# Editing a minibinder against a DUF2971 protein from Estrella lausannensis

The binder covered an exposed strand edge, the adjoining loops and a largely hydrophobic helical face on its target, a DUF2971 domain-containing protein from Estrella lausannensis.

Target sequence: MFFPWINKLKDDPWEGRPSKLNFDENRIIPVRFVNGKDNPLEYRKLKDVLNRPGEIEEHMQAHLRMSRMFFINCWHMNDGESDSQWKIYGTSPFSMAVVSSFSLLSSAITDDKEIYGSRVSYYDPNNETTSEGNAFFLATHKRNAFIHEREFRLIYCDHSIIKTLDDPQGISVSIDLKILIQKVVISPLAPPWFVTEVKTFMQTHGLNMDCVQSELLNTW

Starting 64-residue binder: MDDEDFYLFYDFEPISEDEDDEGFQAFRDHFGLDGDEDDEEYEEVNEFLRELLRRIRRYKEENQ

A model of the two together, with the target as the first chain:
């Protein structure tokens, strides 16, 4: 299963970026000064801690590079089918949805890579700072404007990529499709021959889970 | 915790004529159907996807 590099996903240009407020020179931050002991937290302005010429800019550029380590595989959550998800992600008659769940996704991973899972949280980076205690914040937060995506992510983190100059496309993660797929749902607009072709393909490849056309647009 | 269903959408409609006849490459990659393209194991999958693409194009022509 392919995990694109997070910086190849361009639907949100702010994705993978910390809030600009994190680098406001007047931002109050907690610090422990290095003197060889466990000092209590002190609270200081960022400019009083990062006080060399250009140091705040240097710090910002280092954090902007942190997104380089993330590779993500994205799913849309809903309780049943969503008309809006079909309209956004499956607009043609020749579309389908693979349906899974958290338990099926986690059980289907056969790869040695350590894979994390998280819902995407939606926030306002114009009024909120980004948590610096967990780098995964960058891979698990999007602006409120994207809340309709209702995204869940599988995440791989590769720390070695932060310092590279090459922009990867993504990585492959080994999975068992027979575990991953709960069912396949075909577009409500699909012609009957397309439904038959997808069903035949699944049967030929030993995928015995349900394959059904969406009834979303059916009348009573 | 609530077990919501997880949805991953694919659209097989051809985007343009300038793409090669393997216009479903992202789908193959995403589901781990990407192998060595010279591998016989993948040739059956590739032939199916090519035939599916031909039928979609024909259907669109007939319904214009």
């Amino acid at each position: 299963m392919f995990f694109p590099w997070i910086n190849k996903l361009k639907d949100d240009p702010w994705e993978g970026r910390p809030s600009k407020l994190n680098f406001d020179e007047n931002r109050i931050i907690p610090v422990r000064f290095v003197n060889g002991k466990d000092n209590p937290l002190e609270y200081r302005k960022l400019k009083d801690v990062l006080n060399r010429p250009g140091e705040i800019e240097e710090h910002m550029q280092a954090h902007l590079r942190m997104s380089r380590m993330f590779f993500i595989n994205c799913w849309h959550m809903n309780d049943g089918e969503s008309d809006s998800q079909w309209k956004i992600y499956g607009t043609s008659p020749f579309s389908m949805a693979v349906v899974s769940s958290f338990s099926l996704l986690s059980s289907a991973i056969t790869d040695d890579k350590e894979i994390y899972g998280s819902r995407v949280s939606y926030y306002d980076p114009n009024n909120e700072t980004t948590s610096e205690g967990n780098a995964f914040f960058l891979a698990t937060h999007k602006r409120n404007a994207f809340i309709h995506e209702r995204e869940f992510r599988l995440i791989y983190c590769d720390h070695s990529i932060i310092k590279t100059l090459d922009d990867p496309q993504g990585i492959s993660v080994s999975i068992d499709l027979k575990i991953l797929i709960q069912k396949v749902v075909i577009s409500p607009l699909a012609p009957p021959w397309f439904v038959t072709e997808v069903k035949t393909f699944m049967q030929t490849h030993g995928l015995n889970m349900d394959c059904v056309q969406s009834e979303l647009l059916n009348t009573w | 915790m609530d077990d919501e269903d997880f949805y991953l959408f694919y659209d097989f409609e051809p985007i343009s004529e300038d793409e090669d006849d393997e216009g479903f490459q992202a789908f193959r990659d995403h589901f781990g159907l990407d192998g060595d393209e010279d591998d016989e194991e993948y040739e059956e999958v590739n032939e199916f996807l090519r035939e599916l693409l031909r039928r979609i194009r024909r259907y669109k022509e007939e319904n214009q």

All structures and binding outcomes here were predictions, with no measured affinities behind them.

Binder residues 5 to 11 formed a strand that hydrogen-bonded through its backbone to target His76, Asn78, Met96, Val98 and Ser100. The binder's first helix lay near target Phe2 and Leu177, and its second crossed the target helix bearing Trp193, Glu197 and Phe201. Each trial edited the best binder so far, called the parent.

## Trial 1: p.Phe6Ala

For predicted binding, p.Phe6Ala was inconsequential. Alanine kept this strand position's backbone bond to target Ser100 but no longer reached target Phe102, Leu105 or Phe152. Binder Asp3 gained hydrogen bonds to target residues 101 to 103, possibly offsetting the lost packing. The parent was retained.

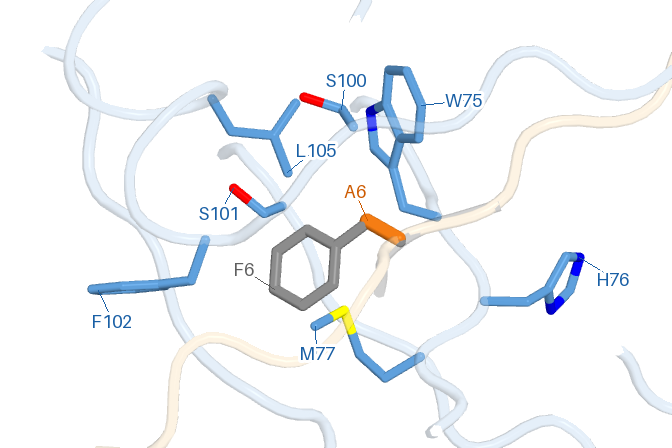
Close-up of p.Phe6Ala near target Trp75, Met77 and Phe102, with the old side chain gray, the new one orange and target residues blue. In every panel, a dashed line is a polar contact in that particular model; the text follows the consensus of the predictions, so the two can differ.

## Trial 2: p.Phe6Asn + p.Asp11Ser + p.Lys60His

The p.Phe6Asn + p.Asp11Ser + p.Lys60His variant was predicted to bind less favorably than the parent. No reliable pose emerged. Asparagine put a polar amide at a hydrophobic site, serine shortened the strand residue bonded to target Ser92, and histidine replaced a second-helix lysine that grazed target Phe94. Their effects could not be separated, and none was kept.

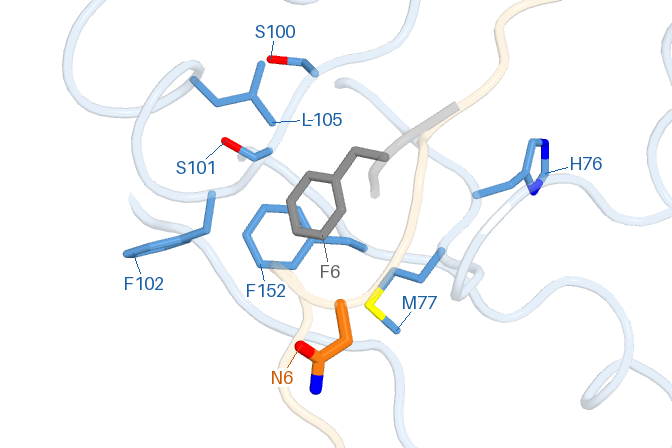
The p.Phe6Asn edit, overlaid on the parent's pose, near target Met77, Phe102 and Leu105.

## Trial 3: p.Phe9Gln + p.Phe31Ile + p.Leu52Lys

With p.Phe9Gln + p.Phe31Ile + p.Leu52Lys, the result was a far looser predicted binder. Its placement was uncertain. In the parent, strand residue Phe9 had nestled among target His76, Trp86 and Tyr89, first-helix Phe31 against target Val98 and Leu177, and second-helix Leu52 against target Phe194. Shrinking or polarizing these hydrophobic contacts together probably cost too much, and the set was dropped.

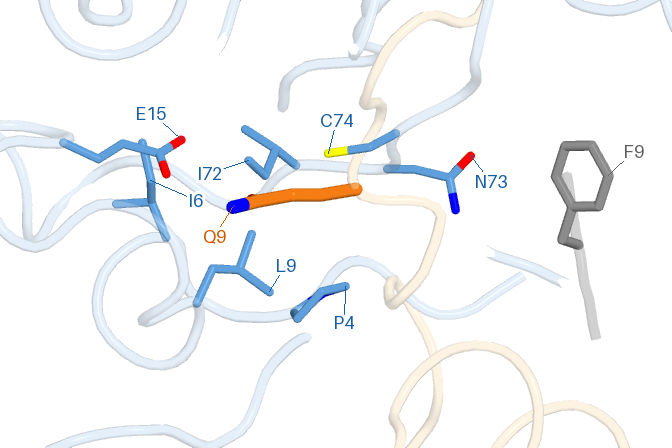
The p.Phe9Gln edit, overlaid on the parent's pose, with target Ile72, Asn73 and Cys74 among the residues drawn.

## Trial 4: p.Leu8Ile

The p.Leu8Ile edit made no real difference to computed binding. Isoleucine, a branched residue well suited to strands, preserved the contact with target Trp75 and the backbone bond to target Val98. It also packed against that valine, but the edit was not adopted.

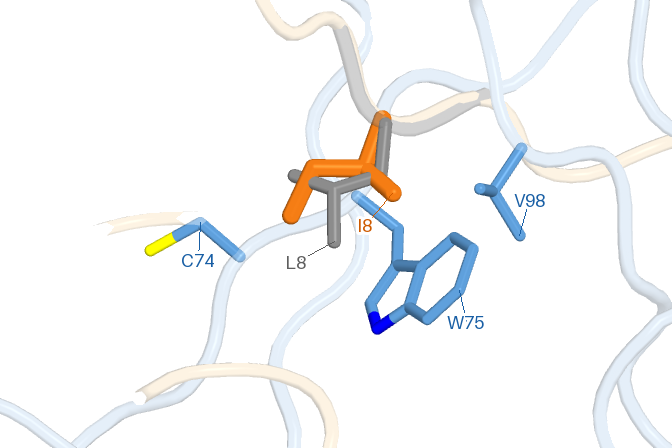
The p.Leu8Ile edit beside target Cys74, Trp75 and Val98.

## Trial 5: p.Leu8Ser

The modelled p.Leu8Ser variant bound about as favorably as the parent. Even small, polar serine touched target Trp75 and kept the backbone bond to target Val98, suggesting that this parent did not need bulk here. Leucine stayed.

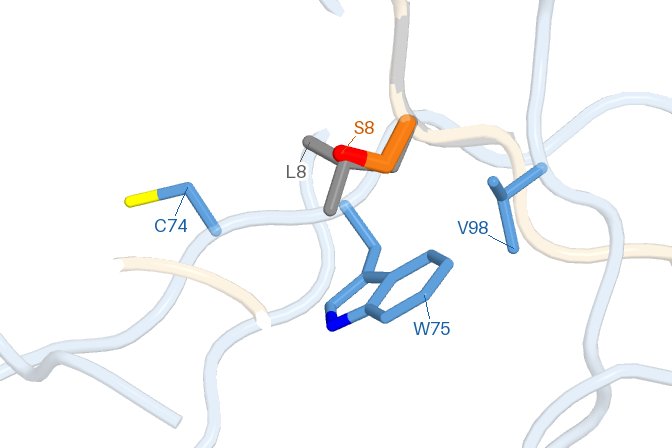
The p.Leu8Ser edit beside target Cys74, Trp75 and Val98.

## Trial 6: p.Phe6Tyr + p.Phe48Ile + p.Ile56Leu

Combining p.Phe6Tyr + p.Phe48Ile + p.Ile56Leu gave a looser predicted binder. The model could not place it with confidence. Tyrosine added a hydroxyl at a hydrophobic site, while the second helix lost the ring facing target Phe201 and changed shape opposite target Phe94 and Trp193. Any of these could have disturbed the fit, and all were discarded.

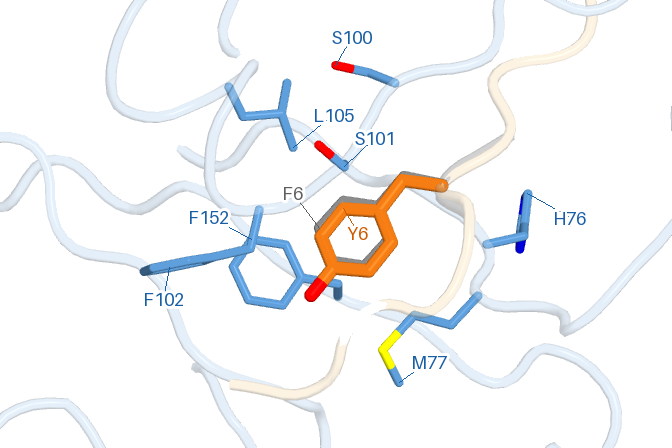
The p.Phe6Tyr edit near target Phe102, Leu105 and Phe152.

## Trial 7: p.Asp11Glu + p.Ile56Arg + p.Tyr59Asp

For predicted binding, p.Asp11Glu + p.Ile56Arg + p.Tyr59Asp was harmful. The pose was unresolved. Glutamate lengthened the hydrogen-bond partner of target Ser92. Binder Ile56 and Tyr59 had covered target Phe94 and Trp193, a nonpolar patch plausibly ill suited to charged replacements, although no edit was isolated. The parent stood.

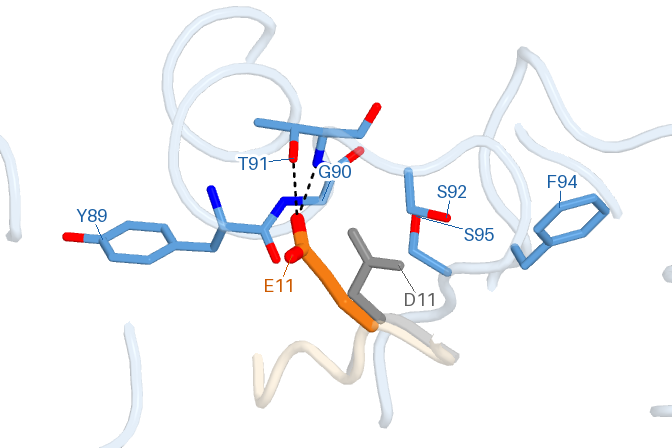
The p.Asp11Glu edit near target Gly90, Thr91 and Ser92.

## Trial 8: p.Asp5Ala + p.Tyr10His + p.Phe12Tyr

In simulations, p.Asp5Ala + p.Tyr10His + p.Phe12Tyr was predicted to bind less favorably than the parent. No dependable arrangement was found. Binder Asp5 had paired with target Asn78, Tyr10 had lain against target Met96, and loop residue Phe12 against target Phe94, Met96 and Phe194. More polar rings may have suited that surface poorly, but the cause remained open. None was carried forward.

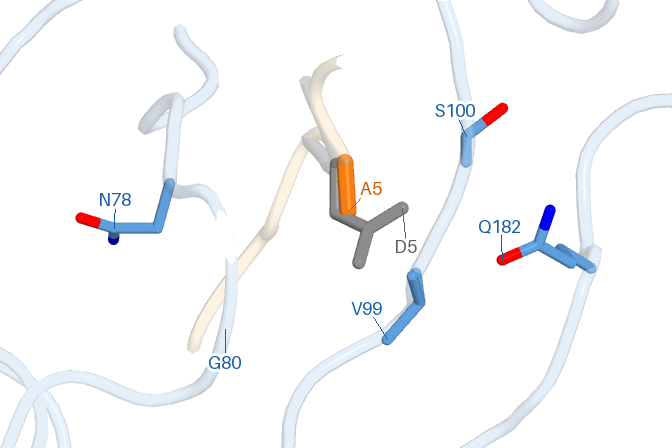
The p.Asp5Ala edit near target Asn78, Gly80 and Val99.

## Trial 9: p.Phe9Leu + p.Asp29Asn + p.Arg55Gln

The binder carrying p.Phe9Leu + p.Asp29Asn + p.Arg55Gln was predicted to be looser than the parent. It too lacked a trustworthy pose. The edits removed the ring beside target Trp86 and Tyr89, neutralized a first-helix aspartate that brushed target Phe2, and took away the charge pairing with target Glu197. Each was a possible cause, and the set was abandoned.

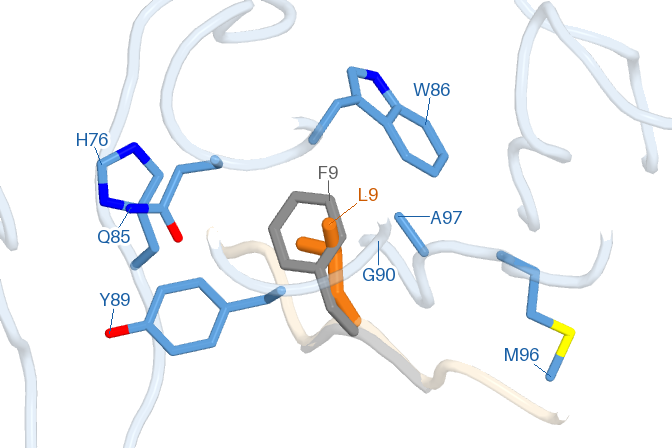
The p.Phe9Leu edit among target His76, Gln85, Trp86 and Tyr89.

## Trial 10: p.His30Asp

For predicted binding, p.His30Asp was strongly beneficial. This first-helix histidine had packed against target Phe2 and hydrogen-bonded to its backbone and to target Asn73. Aspartate instead touched target Met1 and bonded to the backbone of target Phe2. A carboxylate is a good acceptor for backbone amides and may have suited the target's amino terminus. Farther away, binder Asp11 gained hydrogen bonds to target Thr91 and contact with target Gly90. This variant became the parent.

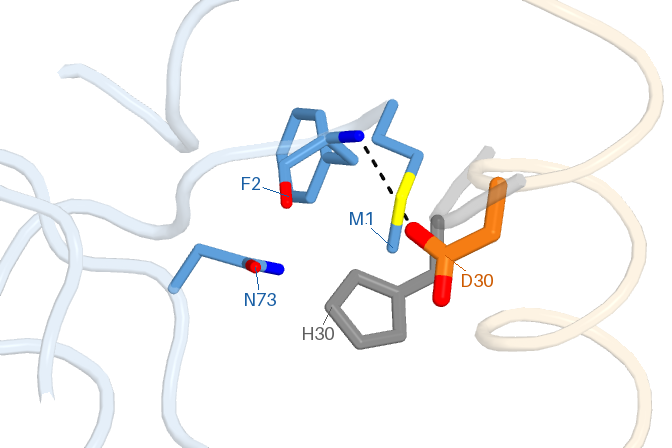
The p.His30Asp edit near target Met1, Phe2 and Asn73.

## Trial 11: p.Phe31Leu

The p.Phe31Leu variant was predicted to bind less favorably than the new parent. There, the phenylalanine had reached a hydrophobic cluster of target Leu177, Ile181, Phe201 and Leu207. Leucine made no lasting target contact, suggesting that hydrophobicity without the ring's reach was insufficient. Phenylalanine was retained.

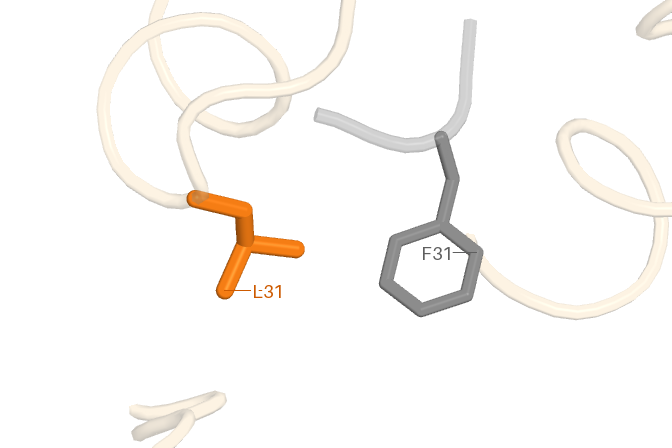
The p.Phe31Leu edit, with the parent overlaid on the new pose and no target residue close enough to draw.

## Trial 12: p.Asp29Ala

With p.Asp29Ala, the binder was predicted to be far looser. Alanine touched target Phe2 just as aspartate had, so local contacts did not explain the drop. Elsewhere, binder Asp11 lost contact with target Gly90, and binder Val45 replaced Glu41 against target His205, hinting at a shifted fit. The edit was rejected.

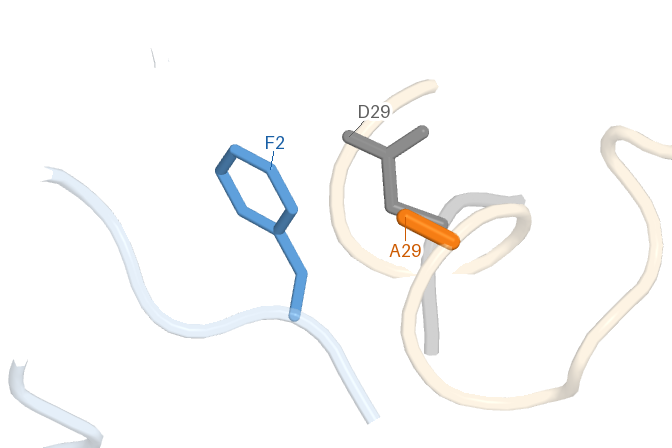
The p.Asp29Ala edit beside target Phe2.

## Trial 13: p.Tyr7Asn

For computed binding, p.Tyr7Asn was essentially neutral. Asparagine gave up the tyrosine's contacts with target Gly80, Glu81 and Val99 but held the strand's backbone bond to target His76. That pairing may have mattered more than the ring, or a new salt bridge from binder Glu4 to target Arg119 may have compensated. Tyrosine stayed.

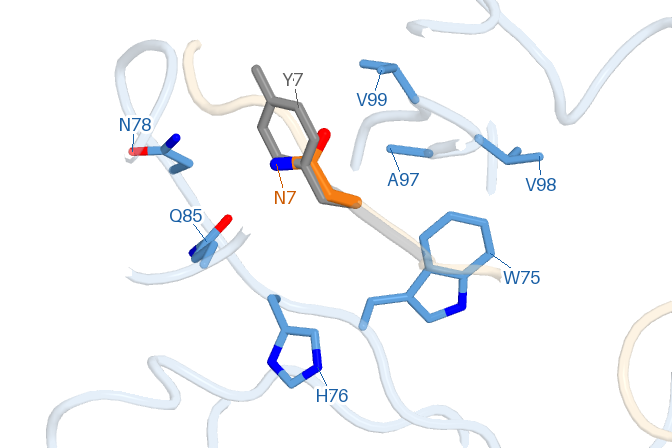
The p.Tyr7Asn edit near target His76, Asn78 and Val99.

## Trial 14: p.Glu41Asp

The p.Glu41Asp variant was predicted to bind about as favorably as the parent. Both acidic side chains touched target His205 from the second helix, so length appeared to matter little. The parent was unchanged.

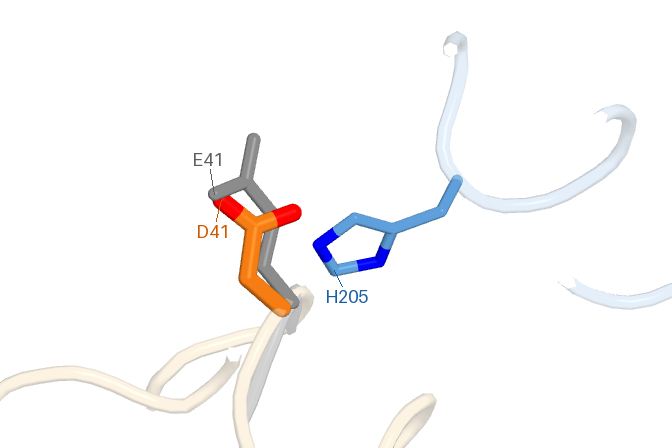
The p.Glu41Asp edit beside target His205.

## Trial 15: p.Phe31His

Introducing p.Phe31His produced a much looser predicted binder. Like leucine, histidine failed to hold contact with the target cluster around Leu177 and Phe201. Being polar as well as smaller than phenylalanine may explain its larger penalty. It was not kept.

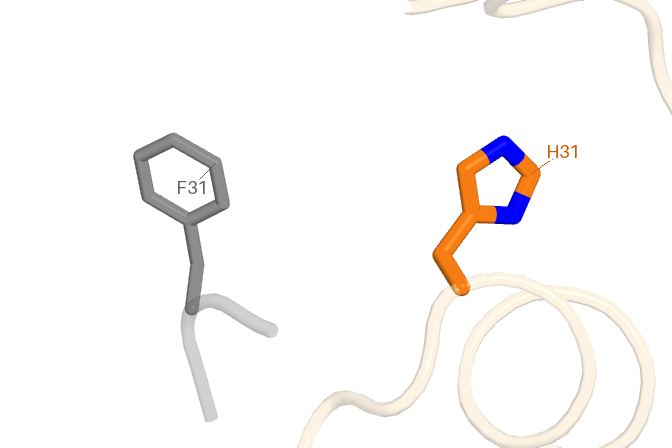
The p.Phe31His edit, with the parent overlaid on the new pose and no target residue near enough to show.

## Trial 16: p.Leu8Ala

For predicted binding, p.Leu8Ala was detrimental. Alanine kept the contacts with target Trp75 and Val98, but binder Asp30 lost its packing against target Met1, and binder Phe31 against target Phe201. Serine had been tolerated before p.His30Asp, so size alone was no explanation; leucine may have supported the first helix in this parent specifically. Leucine was retained.

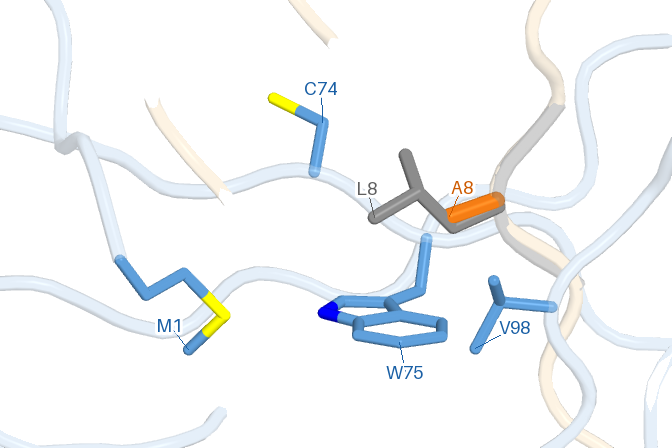
The p.Leu8Ala edit near target Met1, Trp75 and Val98.

## Trial 17: p.Tyr42Arg + p.Phe48Trp + p.Arg58Lys

In simulations, p.Tyr42Arg + p.Phe48Trp + p.Arg58Lys was predicted to bind more favorably than the parent. All lay in the second helix, where positions 42 and 58 made no persistent target contact before or after. Binder Phe48 had packed against target Glu197, Val198 and Phe201. Tryptophan kept the Phe201 contact and hydrogen-bonded to the backbone of target Glu197, something its ring NH allows and phenylalanine lacks. Binder Asp29 also gained a bond to target Ser172. Tryptophan was a plausible contributor, though never tested alone. All three edits entered the parent.

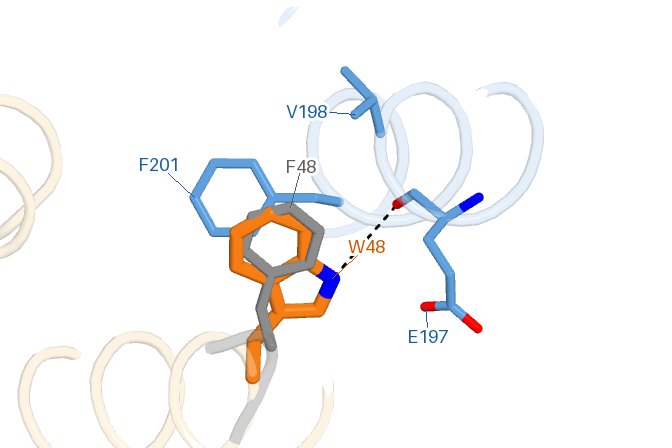
The p.Phe48Trp edit against target Glu197, Val198 and Phe201.

## Trial 18: p.Ile15Met + p.Gly23Ser + p.Arg55Lys

The p.Ile15Met + p.Gly23Ser + p.Arg55Lys binder was predicted to be looser than the parent. Loop position 15 and first-helix position 23 had no stable target contacts in either design. Lysine preserved arginine's salt bridge to target Glu197 and its packing against target Trp193, leaving no obvious local cause. Elsewhere, binder Asp29 lost target Ser172 and binder Phe31 lost target Leu177. The edits were discarded.

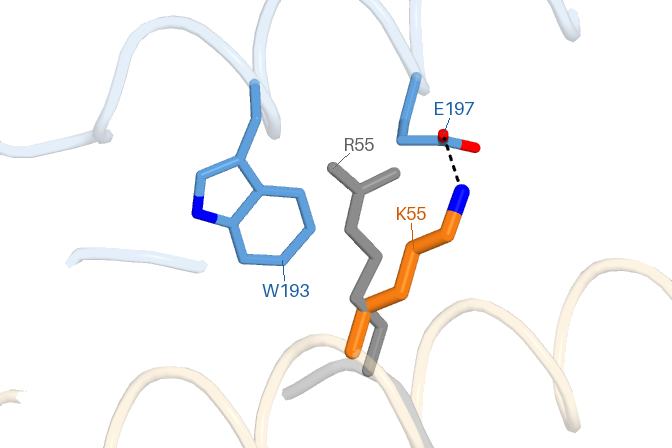
The p.Arg55Lys edit beside target Trp193 and Glu197.

## The final design

The best design carried p.His30Asp + p.Tyr42Arg + p.Phe48Trp + p.Arg58Lys. It had a confidently modelled interface and was predicted to bind far better than the starting binder.

Final sequence: MDDEDFYLFYDFEPISEDEDDEGFQAFRDDFGLDGDEDDEEREEVNEWLRELLRRIRKYKEENQ

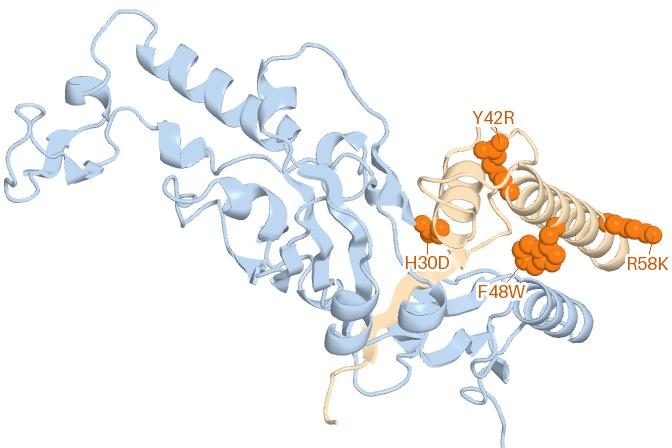
The whole final complex, with the target pale blue, the binder pale orange and side chains that differ from the start as orange spheres.

## What this target wants from a binder

The predictions favored a strand paired through its backbone with the target's edge, flanked by helices covering hydrophobic patches. Single edits gave the clearest evidence in the binder's first helix: aspartate at 30 beside the target's amino terminus, aspartate rather than alanine at 29, and phenylalanine at 31 reaching target Leu177 and Phe201. Binder positions 6, 7 and 41 each tolerated a smaller residue, while leucine remained the safer choice at 8.

Evidence elsewhere came from contacts and grouped edits. It favored aromatic binder residues at 9, 10 and 12, and Asp11 bonding to target Thr91 and Ser92. On the binder's second helix, it favored Trp48 against target Phe201, Arg55 opposite target Glu197, and Leu52, Ile56 and Tyr59 over target Phe94, Trp193 and Phe194.

The predictions argued against shrinking binder Phe31, placing alanine at 29 or, alongside Asp30, at 8, and making several hydrophobic contacts polar or charged at once.